Researcher: Which surface of the target does the binder cover?

Modeller: It covers a loop, the helix that follows it and the end of a nearby strand on a bacterial VRR-NUC domain protein. The binder is a 124-residue nanobody. Every structure and outcome here is computed, and none is measured.

Researcher: The target sequence is: MRHGPEIRERVIEAHLVMRVRAAGGVAYKFTSPARRSVPDRIVIFPRRIVFVEVKRPGGTLTLAQAREHERLRALGCDVRMIDSRVAIDRFIAEIKS

The starting nanobody is: DVQLVESGGGLVQPGGSLRLSCAASGFTSSIGVMSWFRQAPGKEREFIGAILWRYNFTYYAVSEKGRFTISRDNSKNTLYLQMNSLRPEDTAVYYCAANTKLRVSSLENYYDYWGQGTLVTVSS

Modelled complex:
């Protein structure tokens, strides 16, 4: 039922990386020296690039993170917040459809 | 007592528009975040988007693809959801949720206060 508070962000992120690779993509760690609130991963499939912010279940976005997500979306980028294994499975299913 | 009361639901044809309201009352401290969720028959409750009240800053789940707009009227402590280009898949009970924290979460258990929901039916 609920595994949110006990599951660490790094477990969710590892699951994302594994599922993306299994589906034929790559999930590179994304960093910007000038911007600390950028999404954690850039997920790449043929003809698709998605920025992904990974959170532990129950995790929250700060204002700075939320603003950066909306800035990237305004530039036409696909930006997602993913906070569970179920959310990852839905994401992969969407990519394959 | 904090109360959230949704209104504006109803029956609408595909392609139509609808505006939902959520009136908030009883907060002893400032509203922090307010959010919209929905739950379609047989499905899990789904996050639509949130507003960080003090900043009038909105954040959306990607799934809406720009058809939905969240706004607020600070003088009335009222949250709005404008829904355009409605499709049968948008049929759901729409819920307003809130707490006093200035952080966004897509998880329902993050929110301390909930309305009873308002039904939106999109059908020919």
């Amino acid at each position: 039922m609920r595994h949110g508070p006990e599951i660490r962000e790094r477990v969710i992120e590892a699951h994302l990386v594994m599922r993306v690779r299994a589906a034929g993509g790559v999930a590179y760690k994304f960093t910007s020296p000038a911007r600390r609130s950028v999404p954690d991963r850039i997920v790449i499939f043929p003809r698709r690039i998605v920025f992904v912010e990974v959170k532990r279940p129950g995790g929250t976005l700060t204002l700075a993170q939320a603003r950066e997500h909306e800035r990237l979306r305004a530039l036409g980028c696909d930006v997602r917040m993913i906070d569970s294994r179920v959310a990852i499975d839905r994401f992969i299913a969407e990519i394959k459809s | 007592d904090v109360q959230l009361v949704e209104s504006g639901g109803g029956l609408v044809q595909p392609g139509g528009s609808l505006r939902l309201s959520c009136a908030a009352s009883g907060f002893t401290s400032s509203i922090g975040v307010m959010s919209w969720f929905r739950q379609a028959p047989g499905k899990e409750r789904e996050f639509i988007g949130a507003i960080l009240w003090r900043y009038n800053f909105t954040y959306y789940a990607v799934s809406e693809k720009g058809r939905f707009t969240i706004s607020r009227d600070n003088s009335k402590n009222t949250l709005y959801l404008q829904m355009n280009s409605l499709r049968p898949e948008d049929t759901a009970v729409y819920y307003c949720a809130a707490n006093t924290k200035l952080r966004v979460s897509s998880l329902e258990n993050y929110y301390d206060y909930w309305g009873q929901g308002t039904l939106v039916t999109v059908s020919s």

Numbering runs sequentially along each chain, with no antibody scheme. Does the candidate with the binder mutation p.Arg103Gln gain or lose affinity?

Modeller: It loses predicted affinity, so the start remains the running best. Arg103, in the binder's CDR3 loop, lies against target Thr60 and hydrogen-bonds to it. The shorter, uncharged glutamine may not keep that contact, but the candidate has no reliable pose to confirm this.

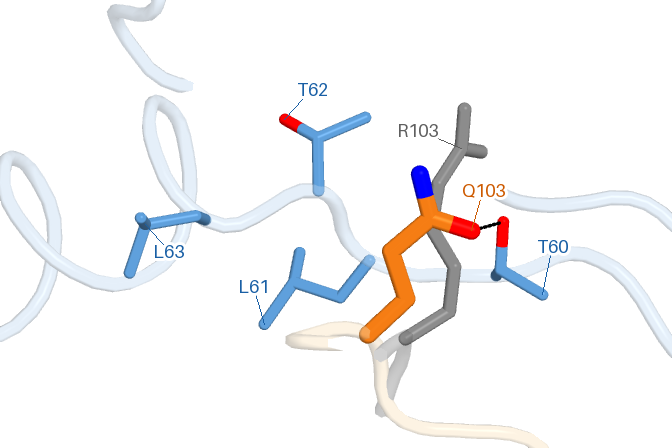
p.Arg103Gln near target Thr60 to Leu63, with the old side chain gray, the new one orange and target residues blue. These views use one predicted model apiece and draw its polar contacts as dashes; some don't hold up in repeat predictions, and the text doesn't count them.

Researcher: Is p.Phe57Tyr a gain or a loss for binding?

Modeller: Seemingly a loss, by the prediction. Phe57 in CDR2 rests on the target helix at Leu63, Ala66, Arg67 and Glu70. An added hydroxyl could be costly to bury there, though the tyrosine's placement is uncertain.

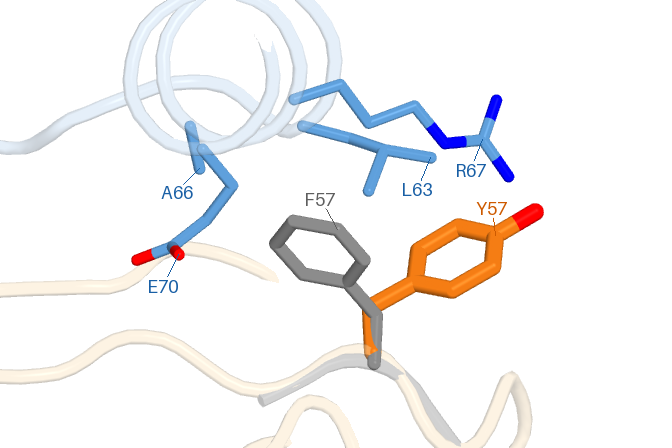
p.Phe57Tyr laid onto the earlier design's pose, with target Leu63, Ala66, Arg67 and Glu70.

Researcher: Will p.Leu52Phe let the binder engage the target more strongly?

Modeller: Yes, more strongly as modelled, and this becomes the running best. Leu52 in CDR2 touches only target Leu63, whereas phenylalanine also reaches Thr62 and Ala66. The broader ring probably covers the start of the helix more fully.

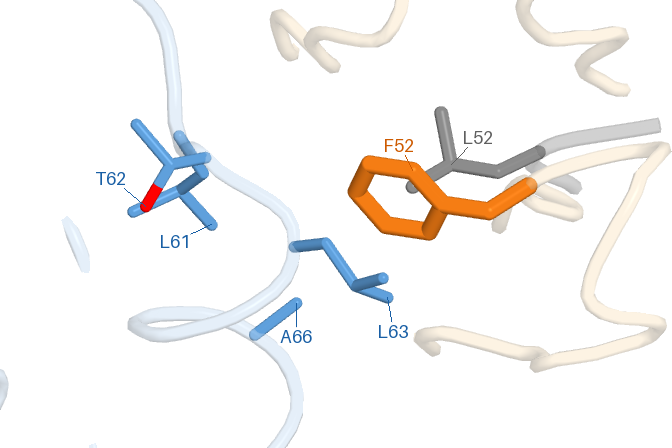
p.Leu52Phe beside target Leu61, Thr62, Leu63 and Ala66.

Researcher: True or false: with p.Tyr55Glu added, the candidate binds less tightly than the running best.

Modeller: True, it is predicted to bind far less tightly. Tyr55 in CDR2 leans on target Leu63, and a carboxylate is generally a poor partner for leucine. With no dependable pose for this candidate, that explanation is tentative.

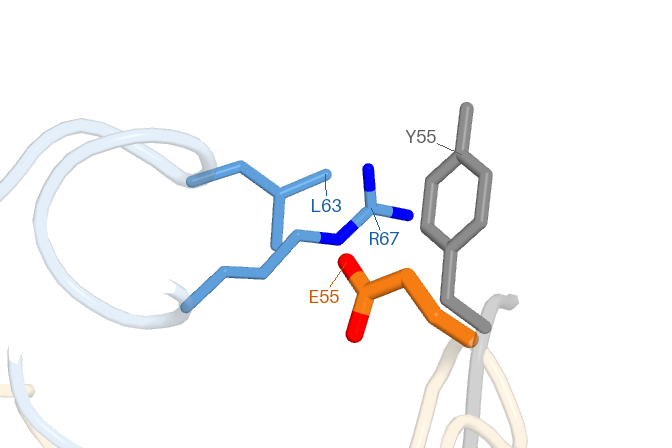
p.Tyr55Glu with target Leu63 and Arg67.

Researcher: With Phe52 in the binder, can I order p.Phe57Tyr without worrying about losing binding?

Modeller: No, predicted binding drops again. This time tyrosine sits on the same helix residues as phenylalanine, while binder Ser63 gains contact with target Arg73 and binder Ser106 hydrogen-bonds to target Asp83. Those contacts do not explain the loss, although the new hydroxyl finds no partner on the target.

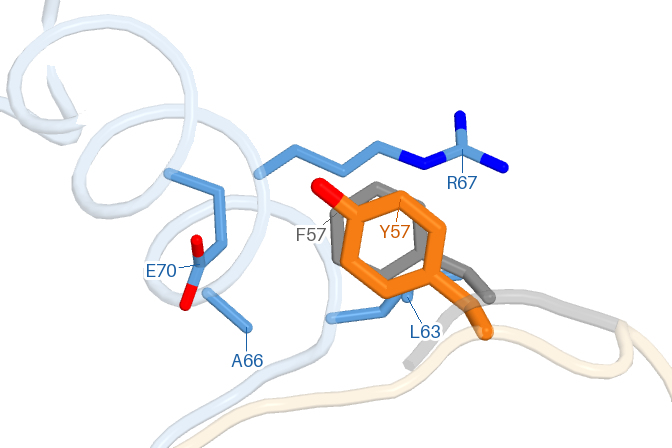
p.Phe57Tyr against target Leu63, Ala66, Arg67 and Glu70.

Researcher: Is p.Leu107Ser predicted to improve on the running best?

Modeller: Yes, an improvement, and it is carried forward. Leu107 in CDR3 only grazes target Pro57, Gly58 and Asp83, while serine settles against Gly58. Binder Val104 now packs against target Leu61, and binder Ser105 touches target Thr60 and hydrogen-bonds to the target's Gly59 backbone. The smaller residue may let the two loops fit more closely.

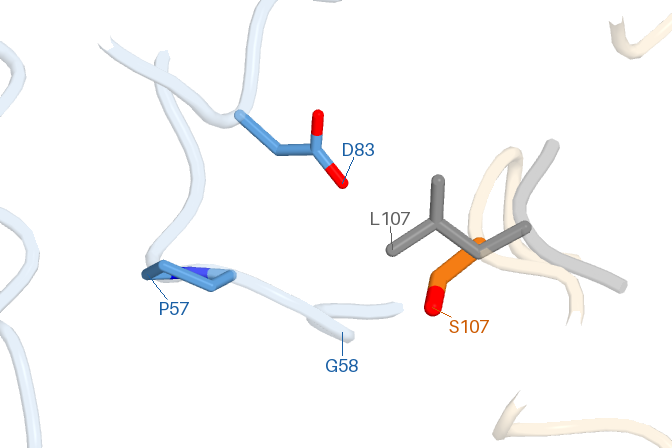
p.Leu107Ser near target Pro57, Gly58 and Asp83.

Researcher: On this new background, does p.Tyr55Glu gain or lose affinity?

Modeller: Neither; computed affinity is about unchanged, and Tyr55 stays. Glutamate touches target Leu63 as tyrosine does. The ring is therefore not always needed, perhaps because a better-seated CDR3 makes the binder less reliant on it.

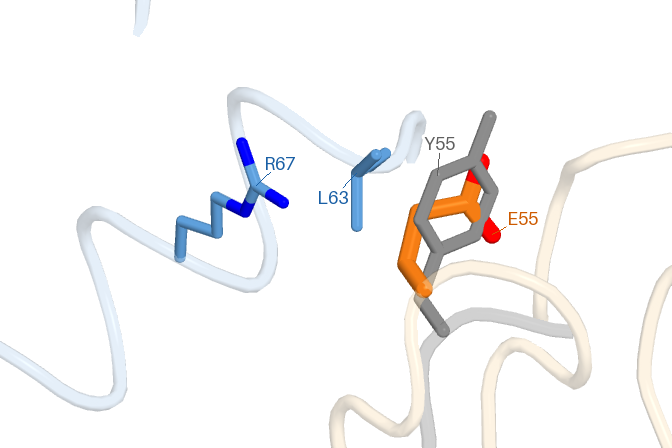
p.Tyr55Glu beside target Leu63 and Arg67.

Researcher: In your view, is p.Ser105Gln a gain or a loss?

Modeller: A predicted loss. Glutamine keeps serine's contacts with target Gly59 and Thr60, reaches Gly58 and hydrogen-bonds to Asp83. Binder Tyr59 and Arg103 also gain contacts, with target Arg73 and Thr62 respectively. However, binder Val104 loses its packing against target Leu61, so the longer side chain may unsettle its neighbour. More contacts need not mean a better design.

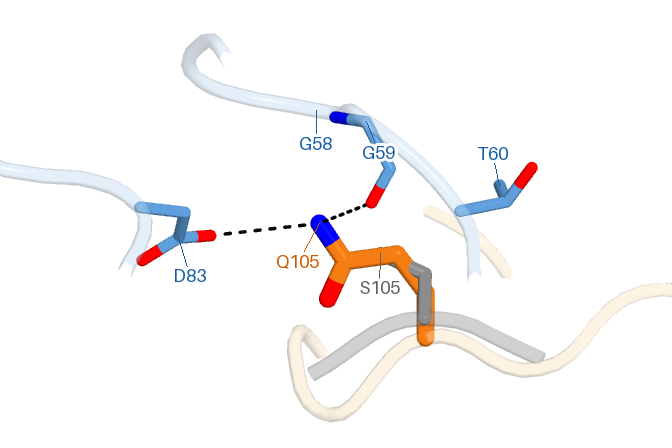
p.Ser105Gln with target Gly58, Gly59, Thr60 and Asp83.

Researcher: Will p.Leu102Asn make the binder engage more strongly?

Modeller: No, about as strongly in the prediction, so it is not kept. Leu102 in CDR3 merely brushes target Leu63, and asparagine only skims Leu61 and Leu63. With so little contact, polarity here probably matters little.

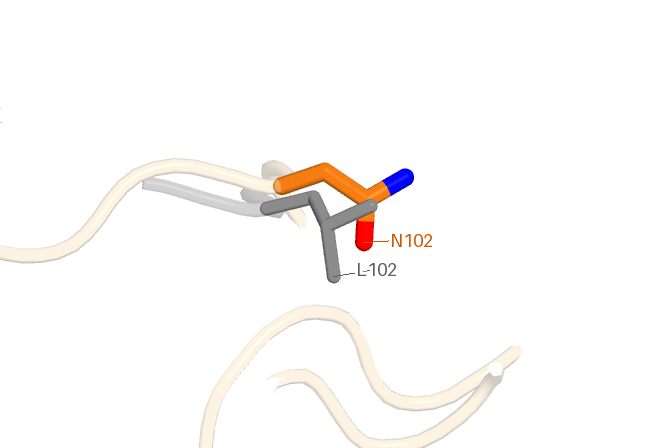
p.Leu102Asn, with no target residue close enough to draw.

Researcher: True or false: the p.Val104Trp candidate binds less tightly than the running best.

Modeller: True, far less tightly as modelled. Val104 packs against target Leu61, and their backbones share a hydrogen bond. Tryptophan keeps both interactions and reaches target Met81, while the backbone hydrogen bond from binder Tyr60 to target Glu70 disappears. The bulky ring plausibly fits poorly where the chains run so close.

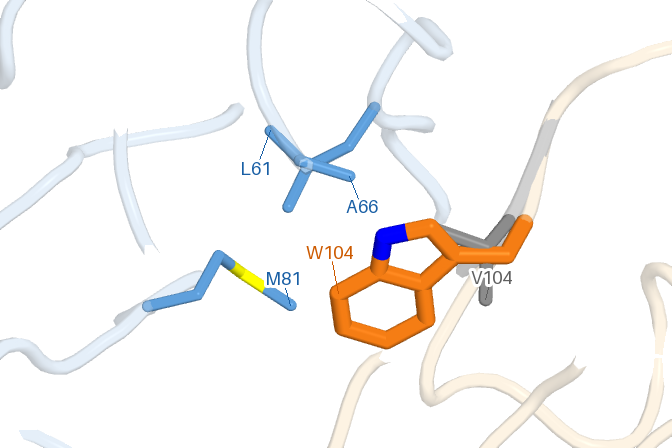
p.Val104Trp among target Leu61, Ala66 and Met81.

Researcher: Can I order p.Tyr59Glu without losing binding?

Modeller: Yes, binding is expected to hold steady, though the running best keeps tyrosine. Tyr59 in CDR2 spans target Leu61, Ala66, His69, Glu70 and Arg73, hydrogen-bonding to His69. Glutamate retains Leu61 and the His69 bond and adds a salt bridge to Arg73, which may offset the lost packing. Elsewhere, binder Tyr60 loses its backbone bonds to the helix, while new contacts include a salt bridge from binder Glu46 to target Arg90.

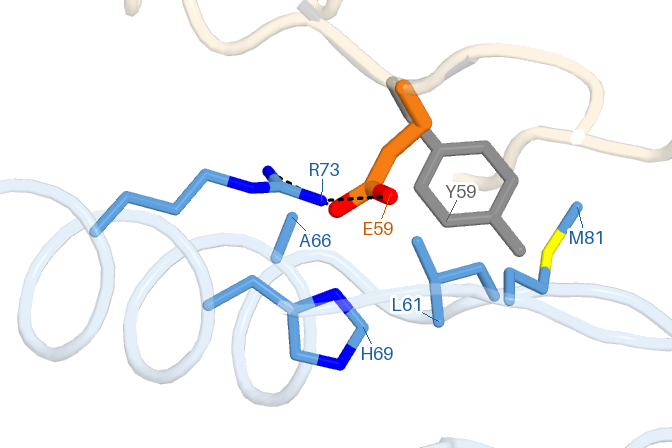
p.Tyr59Glu, the old binder laid onto the new pose, with target Leu61, His69 and Arg73.

Researcher: Is p.Val104Ile predicted to be an improvement?

Modeller: No, roughly equal, so valine stays. Isoleucine, similarly branched and nonpolar, keeps the backbone bond and packing with target Leu61. Binder Tyr60 loses its bond to target Glu70 here too, which suggests that this loss alone does not account for the tryptophan result.

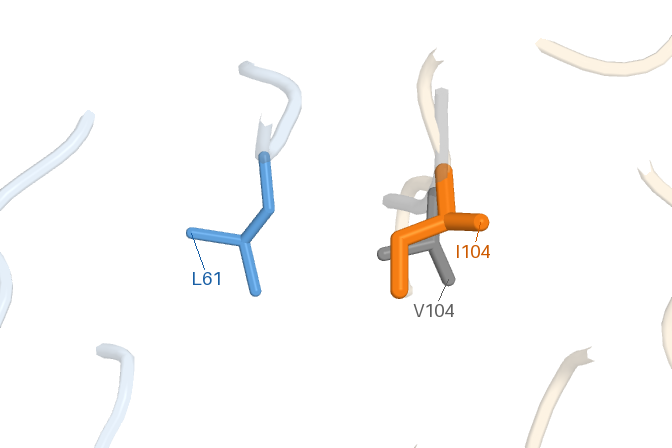
p.Val104Ile next to target Leu61.

Researcher: Tell me whether p.Ser106Leu gains or loses affinity.

Modeller: It gains predicted affinity and joins the running best. Ser106 in CDR3 hardly reaches target Met81 and Asp83, whereas leucine lies against both. Nonpolar contact with the methionine probably outweighs what is lost: binder Tyr60's bond to target Glu70, and the packing of binder Val104 and Ser105 against target Leu61 and Thr60.

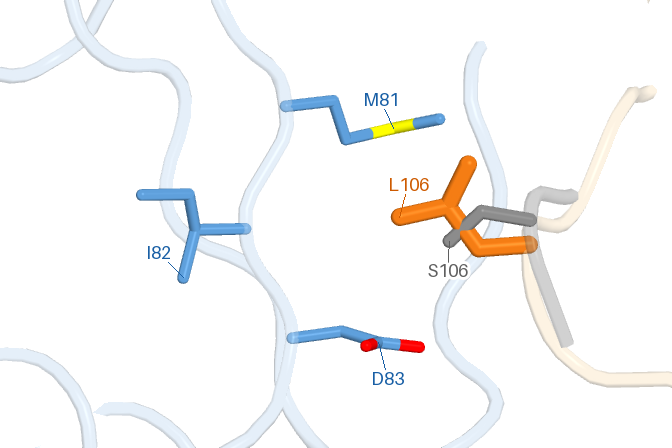
p.Ser106Leu beside target Met81, Ile82 and Asp83.

Researcher: Is p.Leu106Thr then a gain or a loss?

Modeller: Seemingly a loss, as computed. Threonine still touches target Met81 but gives up Asp83, and renewed packing of binder Val104 against target Leu61 does not compensate. Like serine, it may be too short and polar to cover this patch well.

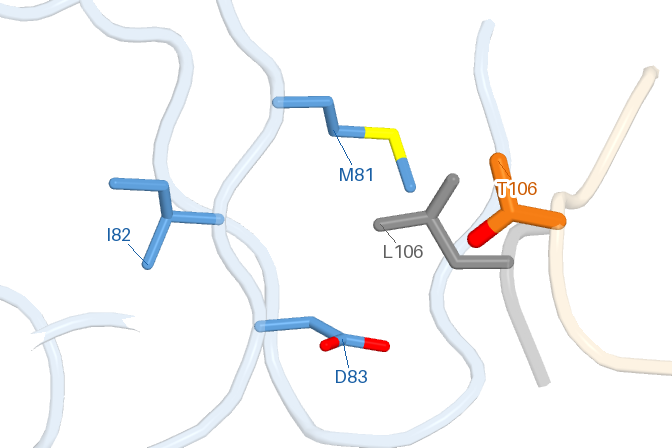
p.Leu106Thr with target Met81, Ile82 and Asp83.

Researcher: Will p.Phe52Tyr let the binder hold the target more strongly?

Modeller: No, about as strongly by the prediction, and Phe52 stays. Tyrosine keeps the ring contacts with target Thr62, Leu63 and Ala66 and adds hydrogen bonds to the backbone of Leu61 and Thr62. These may only repay the cost of taking the hydroxyl out of water.

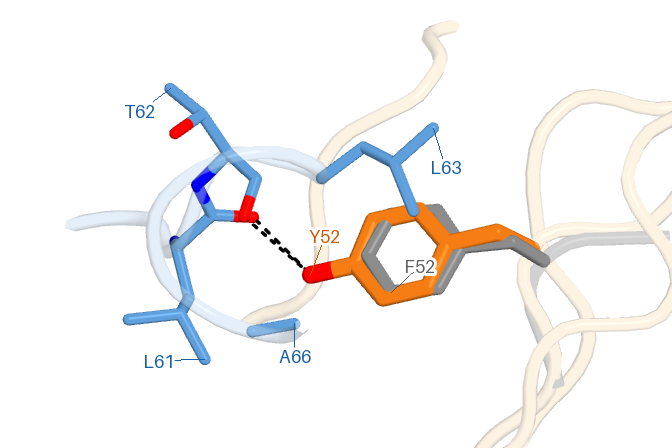
p.Phe52Tyr near target Leu61, Thr62, Leu63 and Ala66.

Researcher: True or false: p.Tyr59Asp leaves the candidate binding less tightly.

Modeller: True, and the predicted drop is large. Aspartate forms a salt bridge with target Arg73, but packs only against Ala66 and loses the His69 hydrogen bond. Binder Ser105 regains contact with target Thr60. Since glutamate is tolerated on the earlier background, the likely problem is reach: aspartate is one carbon shorter and misses target Leu61 and His69.

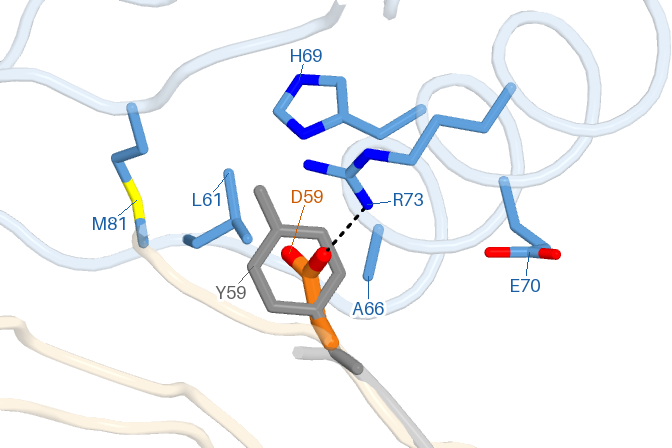
p.Tyr59Asp among target Leu61, Ala66, His69, Glu70 and Arg73.

Researcher: Can I order p.Val104His without risking binding?

Modeller: No, binding is expected to fall sharply. Histidine keeps the backbone bond to target Leu61 and even adds packing there, so the contacts do not explain the fall. Together with tryptophan and isoleucine, it suggests that this position suits branched aliphatic side chains better than rings.

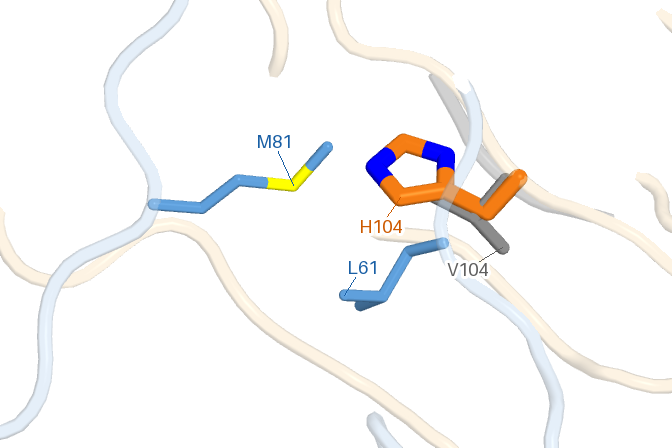
p.Val104His beside target Leu61 and Met81.

Researcher: Is p.Arg103Ala predicted to improve on the running best?

Modeller: No, roughly equal, and Arg103 stays. Alanine loses the hydrogen bond to target Thr60 but still rests against it. That bond appears dispensable here, so neither its loss nor a shorter side chain readily explains the glutamine result on the starting design.

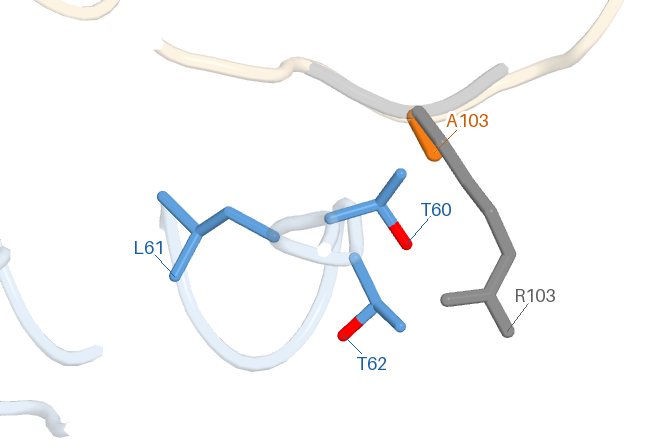
p.Arg103Ala with target Thr60, Leu61 and Thr62.

Researcher: Which candidate is best overall?

Modeller: The one combining p.Leu52Phe, p.Ser106Leu and p.Leu107Ser. It is predicted to bind far better than the start, with moderate confidence in the modelled interface. Its sequence is: DVQLVESGGGLVQPGGSLRLSCAASGFTSSIGVMSWFRQAPGKEREFIGAIFWRYNFTYYAVSEKGRFTISRDNSKNTLYLQMNSLRPEDTAVYYCAANTKLRVSLSENYYDYWGQGTLVTVSS

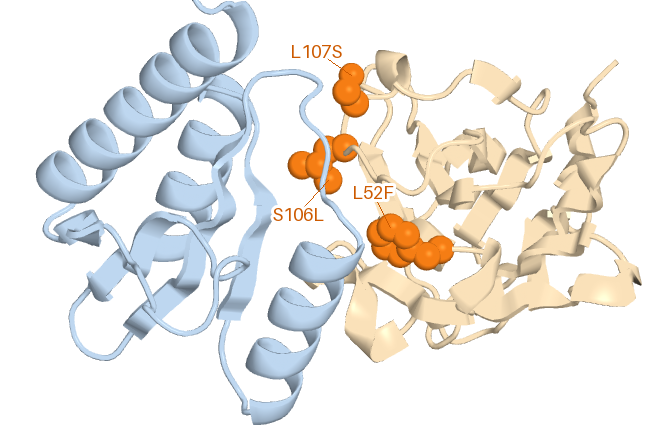
The whole final complex, target pale blue and binder pale orange, with side chains that differ from the start as orange spheres.

Researcher: What does this target want from a binder?

Modeller: Over the target helix, the predictions favor aromatic CDR2 residues: phenylalanine or tyrosine at 52, phenylalanine at 57, and tyrosine at 59. Glutamate can stand in at 59, apparently because it still reaches target Leu61, His69 and Arg73.

In CDR3, they favor valine or isoleucine at 104, whose backbone pairs with target Leu61, small serines at 105 and 107 against the target's glycine-containing loop, and leucine at 106 over target Met81. Binder position 102 tolerates asparagine and 103 tolerates alanine, while glutamate at 55 is tolerated only once Ser107 is present.

They argue against rings at binder position 104, aspartate at 59, tyrosine at 57, glutamine at 103 or 105, and short polar side chains at 106. Extra hydrogen bonds alone bring no dependable predicted gain, and side-chain size and shape seem to matter more on this surface.